User: Which surface does this minibinder cover on its target, a site-specific integrase from Bacillales?

Target: MIFKHAIRQDLIKTNPTYGFVMPKKHVTVEDIEEDEVKGKFLELNELKTFLRITKEQGLYLDYLCFATLAYTGMRLGEMLALKWTDLDLTKKTIRITKTYYNPNNKGTGYQLLTPKTKKSIRTIMIDDGLVALFKVHKREQMELKMKQRLIYEDQDFIFAENIGHPRVMKQVVLRLQRLMKHSDVDKHITPHSFRHTHTSLLIEAGAGVKEIQERLGHSDINTTMNIYAHMTKNIEEKTSHKFSELTKGLL

Starting binder: DDDDIEDLSLEELDRRMELAHRLYRRAMRLAEEAGGSEELIDAIFEHSERYARRLRKEMKKKKAEERQ

Backbone model:
Amino acid sequence: MIFKHAIRQDLIKTNPTYGFVMPKKHVTVEDIEEDEVKGKFLELNELKTFLRITKEQGLYLDYLCFATLAYTGMRLGEMLALKWTDLDLTKKTIRITKTYYNPNNKGTGYQLLTPKTKKSIRTIMIDDGLVALFKVHKREQMELKMKQRLIYEDQDFIFAENIGHPRVMKQVVLRLQRLMKHSDVDKHITPHSFRHTHTSLLIEAGAGVKEIQERLGHSDINTTMNIYAHMTKNIEEKTSHKFSELTKGLL
Amino acid sequence: DDDDIEDLSLEELDRRMELAHRLYRRAMRLAEEAGGSEELIDAIFEHSERYARRLRKEMKKKKAEERQ
């Protein structure tokens, strides 16, 4: 892992990346940064276990919430702001244009904010599995609207609680903490960690940085690059092998 | 046949919604048991949703009138 041990011109005589790094005691800094990245997302097997436990033991909206975060990389506020008009189940797309703002964590005291930059506004594709989950949810939500008809305030939210208001962010955090306790994952996982998890899986699938940034809304470039660095051992071997296969027999 | 829901009281609208809920559940169960296509299930949903939306809109209107 030559590139992981970044070599400075002052400390090690030859490495083309030397000179772009922190002061010489950053060997400790590199160890700290790698530990931070390692603790910020779920590996694929951890995600599989968490989603299974969430499906088996979750309350209303839990499975849909965390499956959506993991499969889209959306920010939590972006997801909670989603309305059915933002979702096209035929084209399998989500249009992301708004974010949920509720500093007081009240069920009725929220606002929907438009991002300041156009780069956060985006349309993403979703897979058939997530489409199926949304279809099931839409049918269940209609039944709930019929049952709670006297008090339900229908504002078209996908992630609406029992009487039509969007799920409070603090509740999502509390539910995540409880479900993670049952998953035996020794990591501090937040709703934002699913966005990092989504990033790591896109990298494993071969997505480039530009494609990841467009899907995520053009933020977290440093986090994306740190996740790339954490995963470079596998990528380096695969890249060399792909070049060799592509150029086989030329020489 | 349901065009006259505007004349119904809130109690009558509530009874209509309860019936719509039971019919929706039954229609969905029967469609699934018969191996119904996704198109059939979507059609049942769309019909029921339009009717339920009309009922809820009228119920909201009647609730607002009762407050004043």

Expert: The 68-residue binder lays two helices against a target helix and the loop after it. The target's M142 and M146 form a nonpolar patch bordered by K138, R139, E143, K145 and K147, and its loop presents R149, L150 and D154. All structures here are predicted, and the verdicts on binding are computed from them rather than measured. Each candidate is compared with the reference, the best design so far.

User: What happens with Y24Q and F45Y? Y24, on the binder's first helix, lies against target M142 and M146 and hydrogen-bonds to the R139 backbone. F45, on the second, covers target K138, R139 and M142.

Expert: This candidate ranks far lower, and no reliable bound arrangement emerges. Losing the ring at 24 or adding a hydroxyl at 45 could disturb the packing, but their effects cannot be separated.

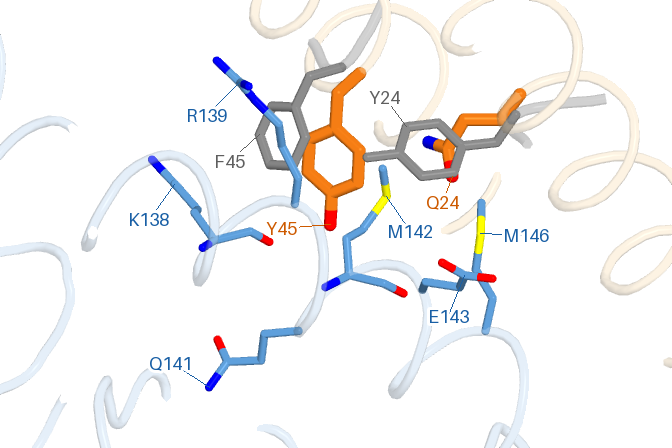
Y24Q and F45Y near target R139, M142 and M146, with old side chains gray, new ones orange and target residues blue. These views use one predicted model apiece and draw its polar contacts as dashes; the text counts only contacts that most of the models share.

User: How about Y24E with E38L? Binder Y24 sits on the methionine patch, while E38, on the second helix, only grazes target K135.

Expert: The pair is predicted to weaken binding greatly. The binder's placement is uncertain, so I can only infer that a charged glutamate suits the methionines poorly.

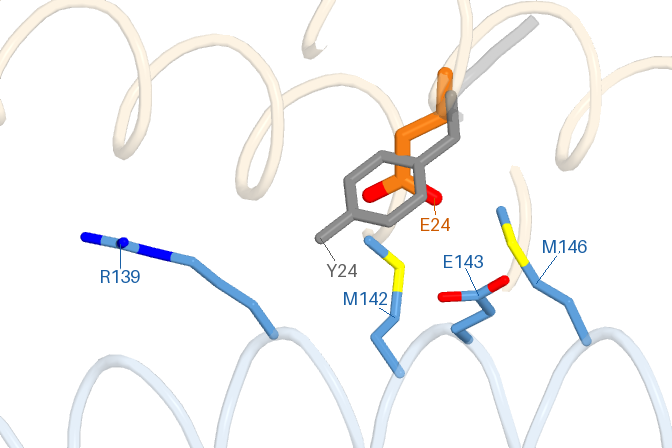
Y24E beside target R139, M142, E143 and M146.

User: And M17S with M59K? M17, on the first helix, rests against target M146 and R149, and M59, on the second, against R149 and L150.

Expert: They come out far behind in the prediction. The binder shifts, S17 hydrogen-bonds to target R149, and K59 hardly reaches L150. Binder D14 loses its bonds to R149, and Y24 leaves target M142. The new polar contacts seem a poor exchange for methionine packing.

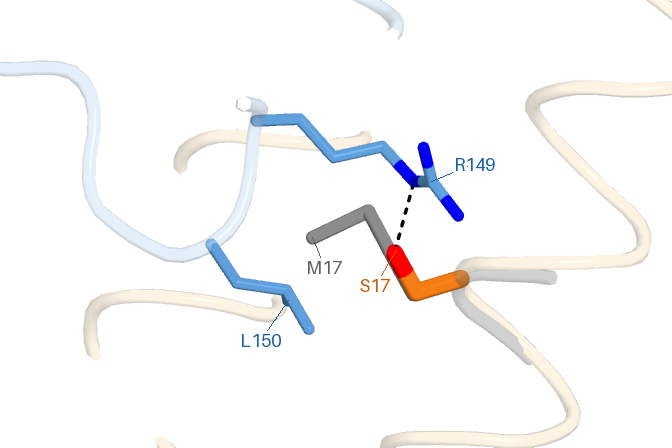
M17S with target R149 and L150.

User: Binder Y24 and the second helix's E49 both touch target M142. What do Y24R and E49Y do?

Expert: They are predicted to diminish binding sharply, leaving no dependable model of the complex. Arginine may be unwelcome between the target's methionines and its positive R139, though there are no contacts to confirm that.

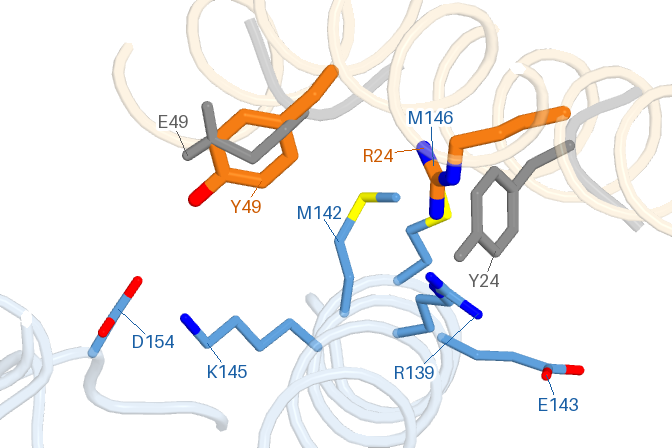
Y24R and E49Y near target R139, M142, K145 and M146.

User: What about M28W and E49K? M28, on the first helix, leans on target R139, and E49 on M142.

Expert: The combination is predicted to be severely damaging, and the binder finds no clear position. Tryptophan might crowd target R139, or the new lysine might repel target K145.

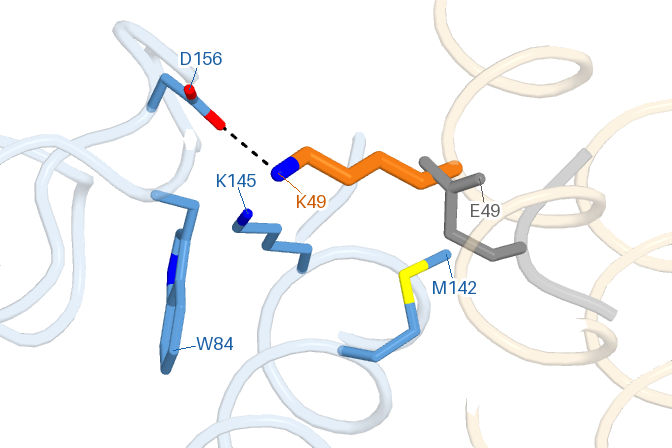
E49K with target W84, M142, K145 and D156.

User: Suppose the substitutions are E38G and K63L. E38 skims target K135, and K63, late in the second helix, hydrogen-bonds to the backbone of target L150.

Expert: These are predicted to be tolerated, ranking about level, so the reference stays. G38 has no lasting contact, L63 just brushes L150, and binder D14 loses its backbone hydrogen bond to target R149. These peripheral interactions appear to matter little.

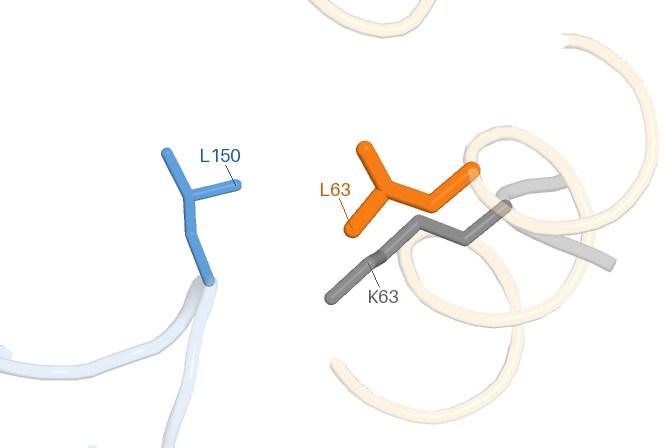
K63L beside target L150.

User: How does Y24A fare with K63E? The old side chains hydrogen-bond to the target backbone at R139 and L150 respectively, and Y24 also covers the methionines.

Expert: It ranks far lower, with no trustworthy placement. Since the candidate carrying K63L holds level, loss of the tyrosine ring is the likelier cause, although reversing the charge at 63 could contribute.

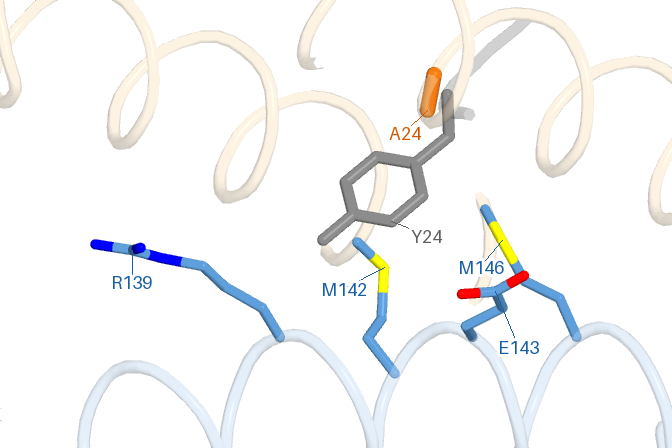
Y24A facing target R139, M142, E143 and M146.

User: What follows from H21W and I41Q? H21, on the first helix, contacts target E143, M146 and K147 and hydrogen-bonds to E143. I41, on the second, presses against target R139.

Expert: Predicted binding is greatly weakened. W21 keeps the same neighbors without the hydrogen bond, and Q41 scarcely meets R139. Binder Y24 loses its packing with target M146, and R25 with E143. The bulky tryptophan may displace nearby side chains, while glutamine gives up a nonpolar contact.

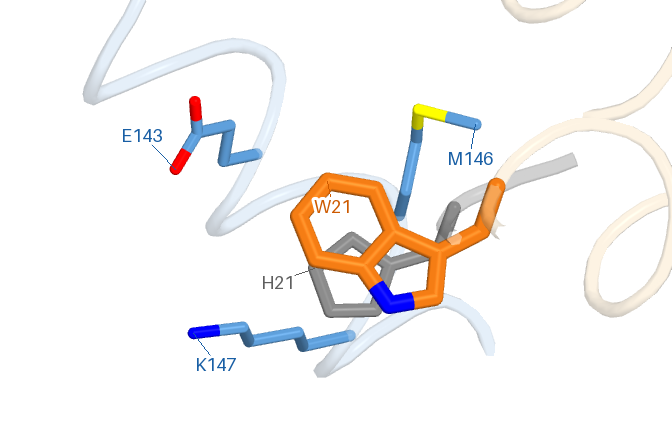
H21W among target E143, M146 and K147.

User: And A20M with R56Y? A20, on the first helix, only brushes target M146. R56, on the second, forms a salt bridge with target D154 but sits near the positive K145.

Expert: This candidate comes out ahead in the prediction and becomes the reference, carrying both substitutions forward. Y56 lies against target R149, Y152 and D154 and hydrogen-bonds to the backbone of the latter two, while M20 makes no consistent contact. Binder D42 gains a salt bridge to target K135, though D14's backbone hydrogen bond and R25's packing are lost. Tyrosine plausibly helps by fitting the loop and removing charge repulsion, but it is not tested alone.

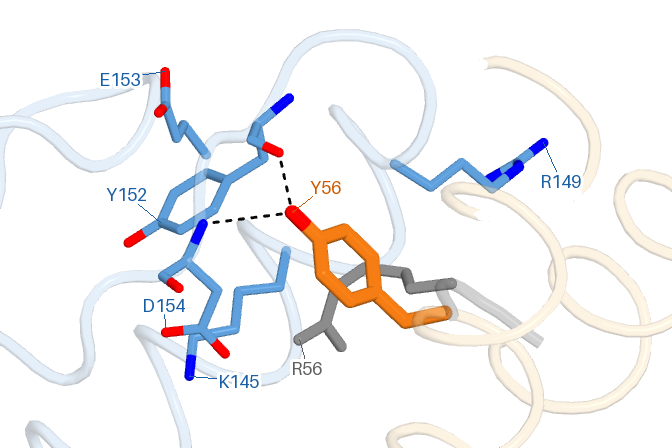
R56Y with target K145, R149, Y152, E153 and D154.

User: On that reference, what do F45Y and E49N do? Both old residues touch target M142, and F45 also meets K138 and R139.

Expert: They are predicted to be very damaging, and the binding geometry is unresolved. F45Y is shared with an earlier poor candidate, suggesting that its hydroxyl is hard to accommodate, though E49N may also cost packing.

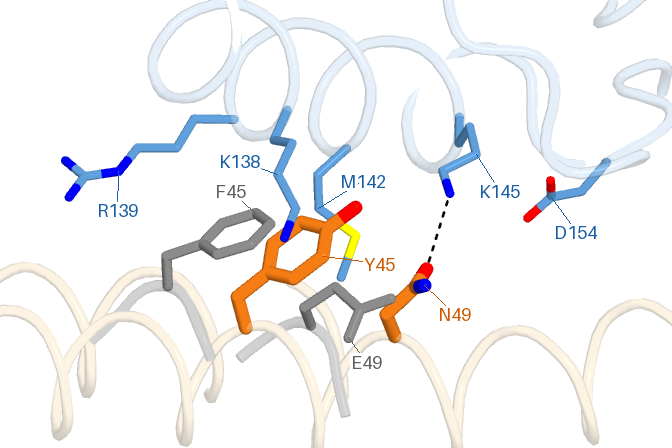
F45Y and E49N near target K138, R139, M142 and K145.

User: What about F45W and M59W? F45 sits on the target helix around M142, and M59 on the loop at R149 and L150.

Expert: The prediction puts this candidate far behind, without a credible docked structure. Either tryptophan could be too large for the space it inherits.

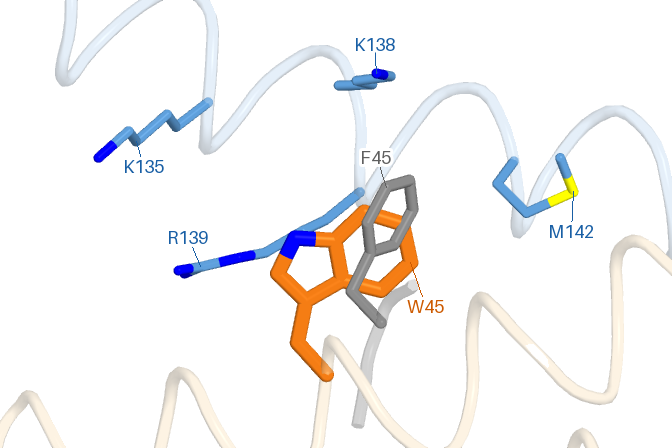
F45W beside target K135, K138, R139 and M142.

User: How do E18S and Y24S compare? E18, on the first helix, forms a salt bridge with target R149, and Y24 now rests on M142 and E143.

Expert: Together they are predicted to diminish binding greatly. S18 keeps only a faint touch on R149, and S24 has no stable contact. Binder D42 gains a salt bridge to target R139, but H21 loses target K147 and Y56 loses R149. Serine is probably too short to do either job.

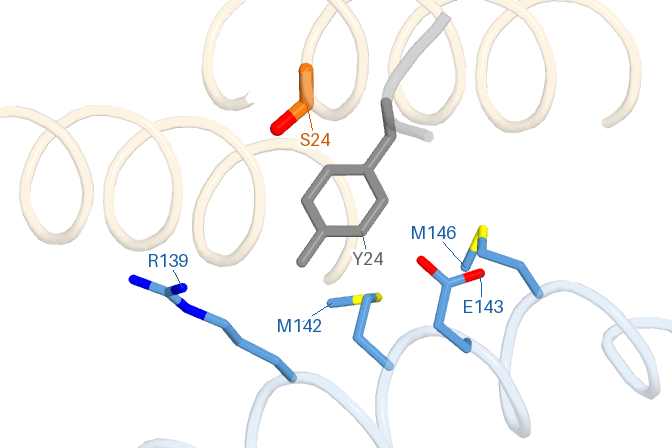
Y24S with target R139, M142, E143 and M146.

User: What happens with H21L and R53Q? H21 lies against target E143, M146 and K147, hydrogen-bonding to E143. R53, on the second helix, has no regular partner on the target.

Expert: The pair is predicted to strengthen binding, and both substitutions join the reference. L21 keeps the histidine's packing partners, and Q53 hydrogen-bonds to target K145. Binder Y24 regains its hydrogen bond to the R139 backbone, while R25 and M28 settle against target E143 and R139 respectively. Leucine may suit the nonpolar surface better, and neutral glutamine may approach lysine more easily than arginine can. Either could account for the gain.

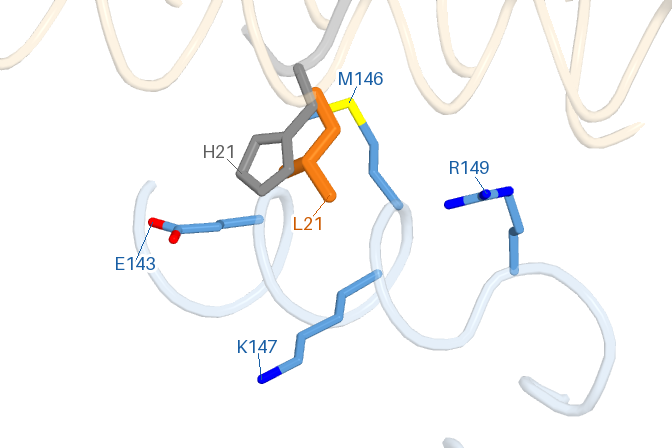
H21L among target E143, M146, K147 and R149.

User: And R25Q with A52S? R25, on the first helix, packs and forms a salt bridge with target E143, close to the positive K147. A52, on the second, touches target M146.

Expert: Predicted binding is essentially unchanged, and the reference stands. Q25 still meets E143 and S52 still meets M146. Binder S48 picks up target M142, while Y24's hydrogen bond and M28's contact with target R139 disappear. Relief of the repulsion with K147 may offset the lost salt bridge.

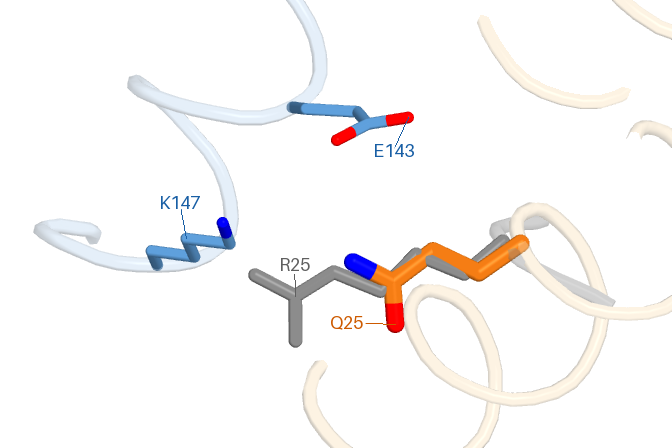
R25Q beside target E143 and K147.

User: What do L21I and F45Y give? L21 contacts target E143, M146 and K147, and F45 contacts K138, R139 and M142.

Expert: This candidate ranks much lower. I21 loses E143, whereas Y45 keeps the phenylalanine's partners. Binder Y56 gains target R149, but Y24 and M28 lose their links to R139. Those links also vanish in the previous, level candidate, so the contacts explain little. Isoleucine's branching near the backbone or the added hydroxyl may spoil the fit.

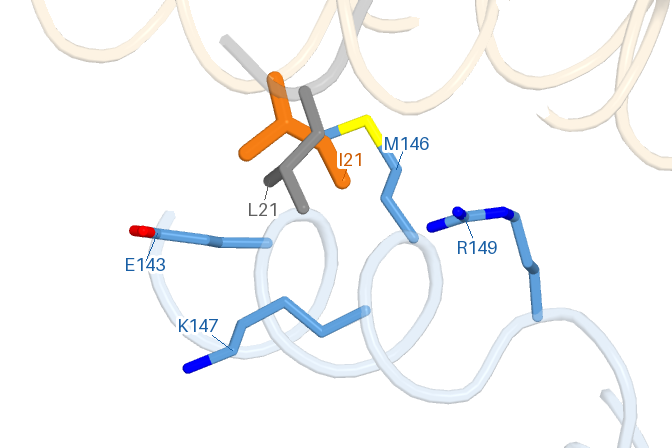
L21I with target E143, M146, K147 and R149.

User: How about M17I and F45I? M17 spans target M146 and R149, while F45 covers K138, R139 and M142.

Expert: They are predicted to weaken binding severely. I17 retains both partners, but I45 reaches only R139. Binder A52 and Y56 gain contacts, yet L21 loses target K147, and Y24 loses M146 and its hydrogen bond to R139. The missing ring at 45 seems the likelier cause, though M17I may share the cost.

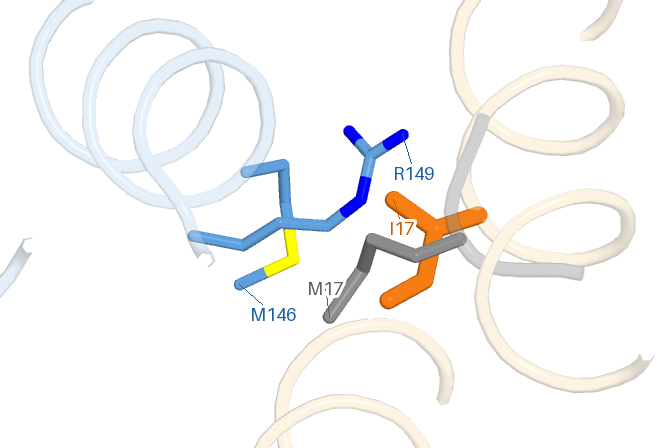
M17I beside target M146 and R149.

User: What about D14E with Y24M? D14, on the first helix, forms a salt bridge with target R149. Y24 lies across target M142, E143 and M146 and hydrogen-bonds to the R139 backbone.

Expert: The candidate falls far behind in the prediction, with no well-defined complex. Methionine is nonpolar but has neither a flat ring nor a hydroxyl, so nonpolar character alone may be insufficient at 24. The longer acid at 14 could also matter.

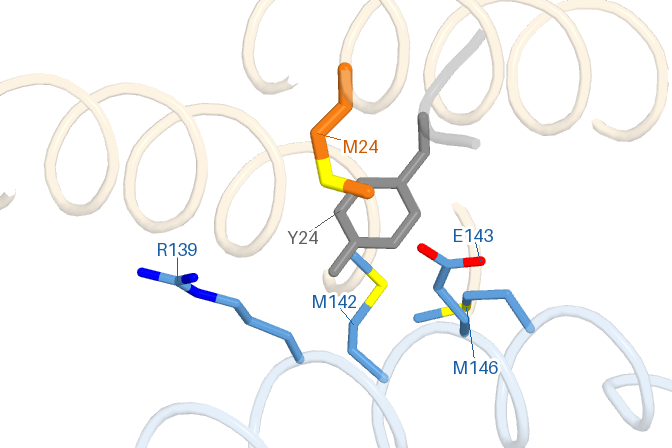
Y24M facing target R139, M142, E143 and M146.

User: Which design is best overall, and what does this target want from a binder?

Expert: The best carries A20M, H21L, R53Q and R56Y. It ranks far higher than the start and has a confidently predicted interface, in which binder M20 now touches target M146.

Final binder: DDDDIEDLSLEELDRRMELMLRLYRRAMRLAEEAGGSEELIDAIFEHSERYAQRLYKEMKKKKAEERQ

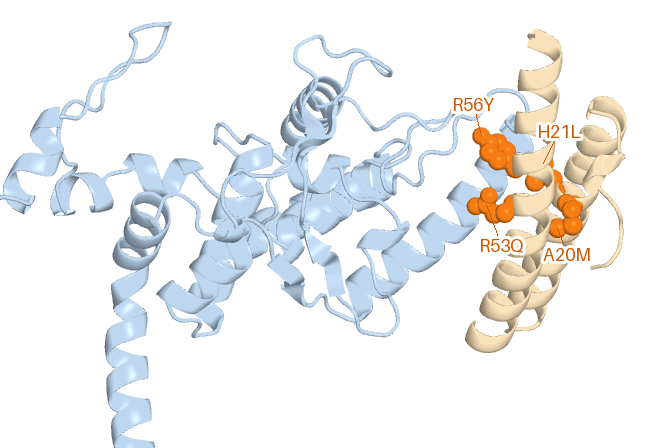
The final complex, with the target pale blue, the binder pale orange and side chains that differ from the start as orange spheres.

The predictions favor a closely fitted core over target M142 and M146, with tyrosine at binder position 24, phenylalanine at 45 and leucine at 21. Toward the loop, they favor methionines at 17 and 59 against target R149, with the acids at 14 and 18 retained as its charge partners. Near target K145, they favor neutral side chains over arginines: glutamine at 53, and tyrosine at 56 reaching the loop backbone. Binder positions 25, 38, 52 and 63 appear more forgiving.

Because the substitutions come in pairs, each single-position preference is an inference. With that caution, the predictions argue against replacing binder Y24 or F45, even with similar residues, against tryptophan or isoleucine at 21, and against exchanging the methionines at the loop for polar side chains.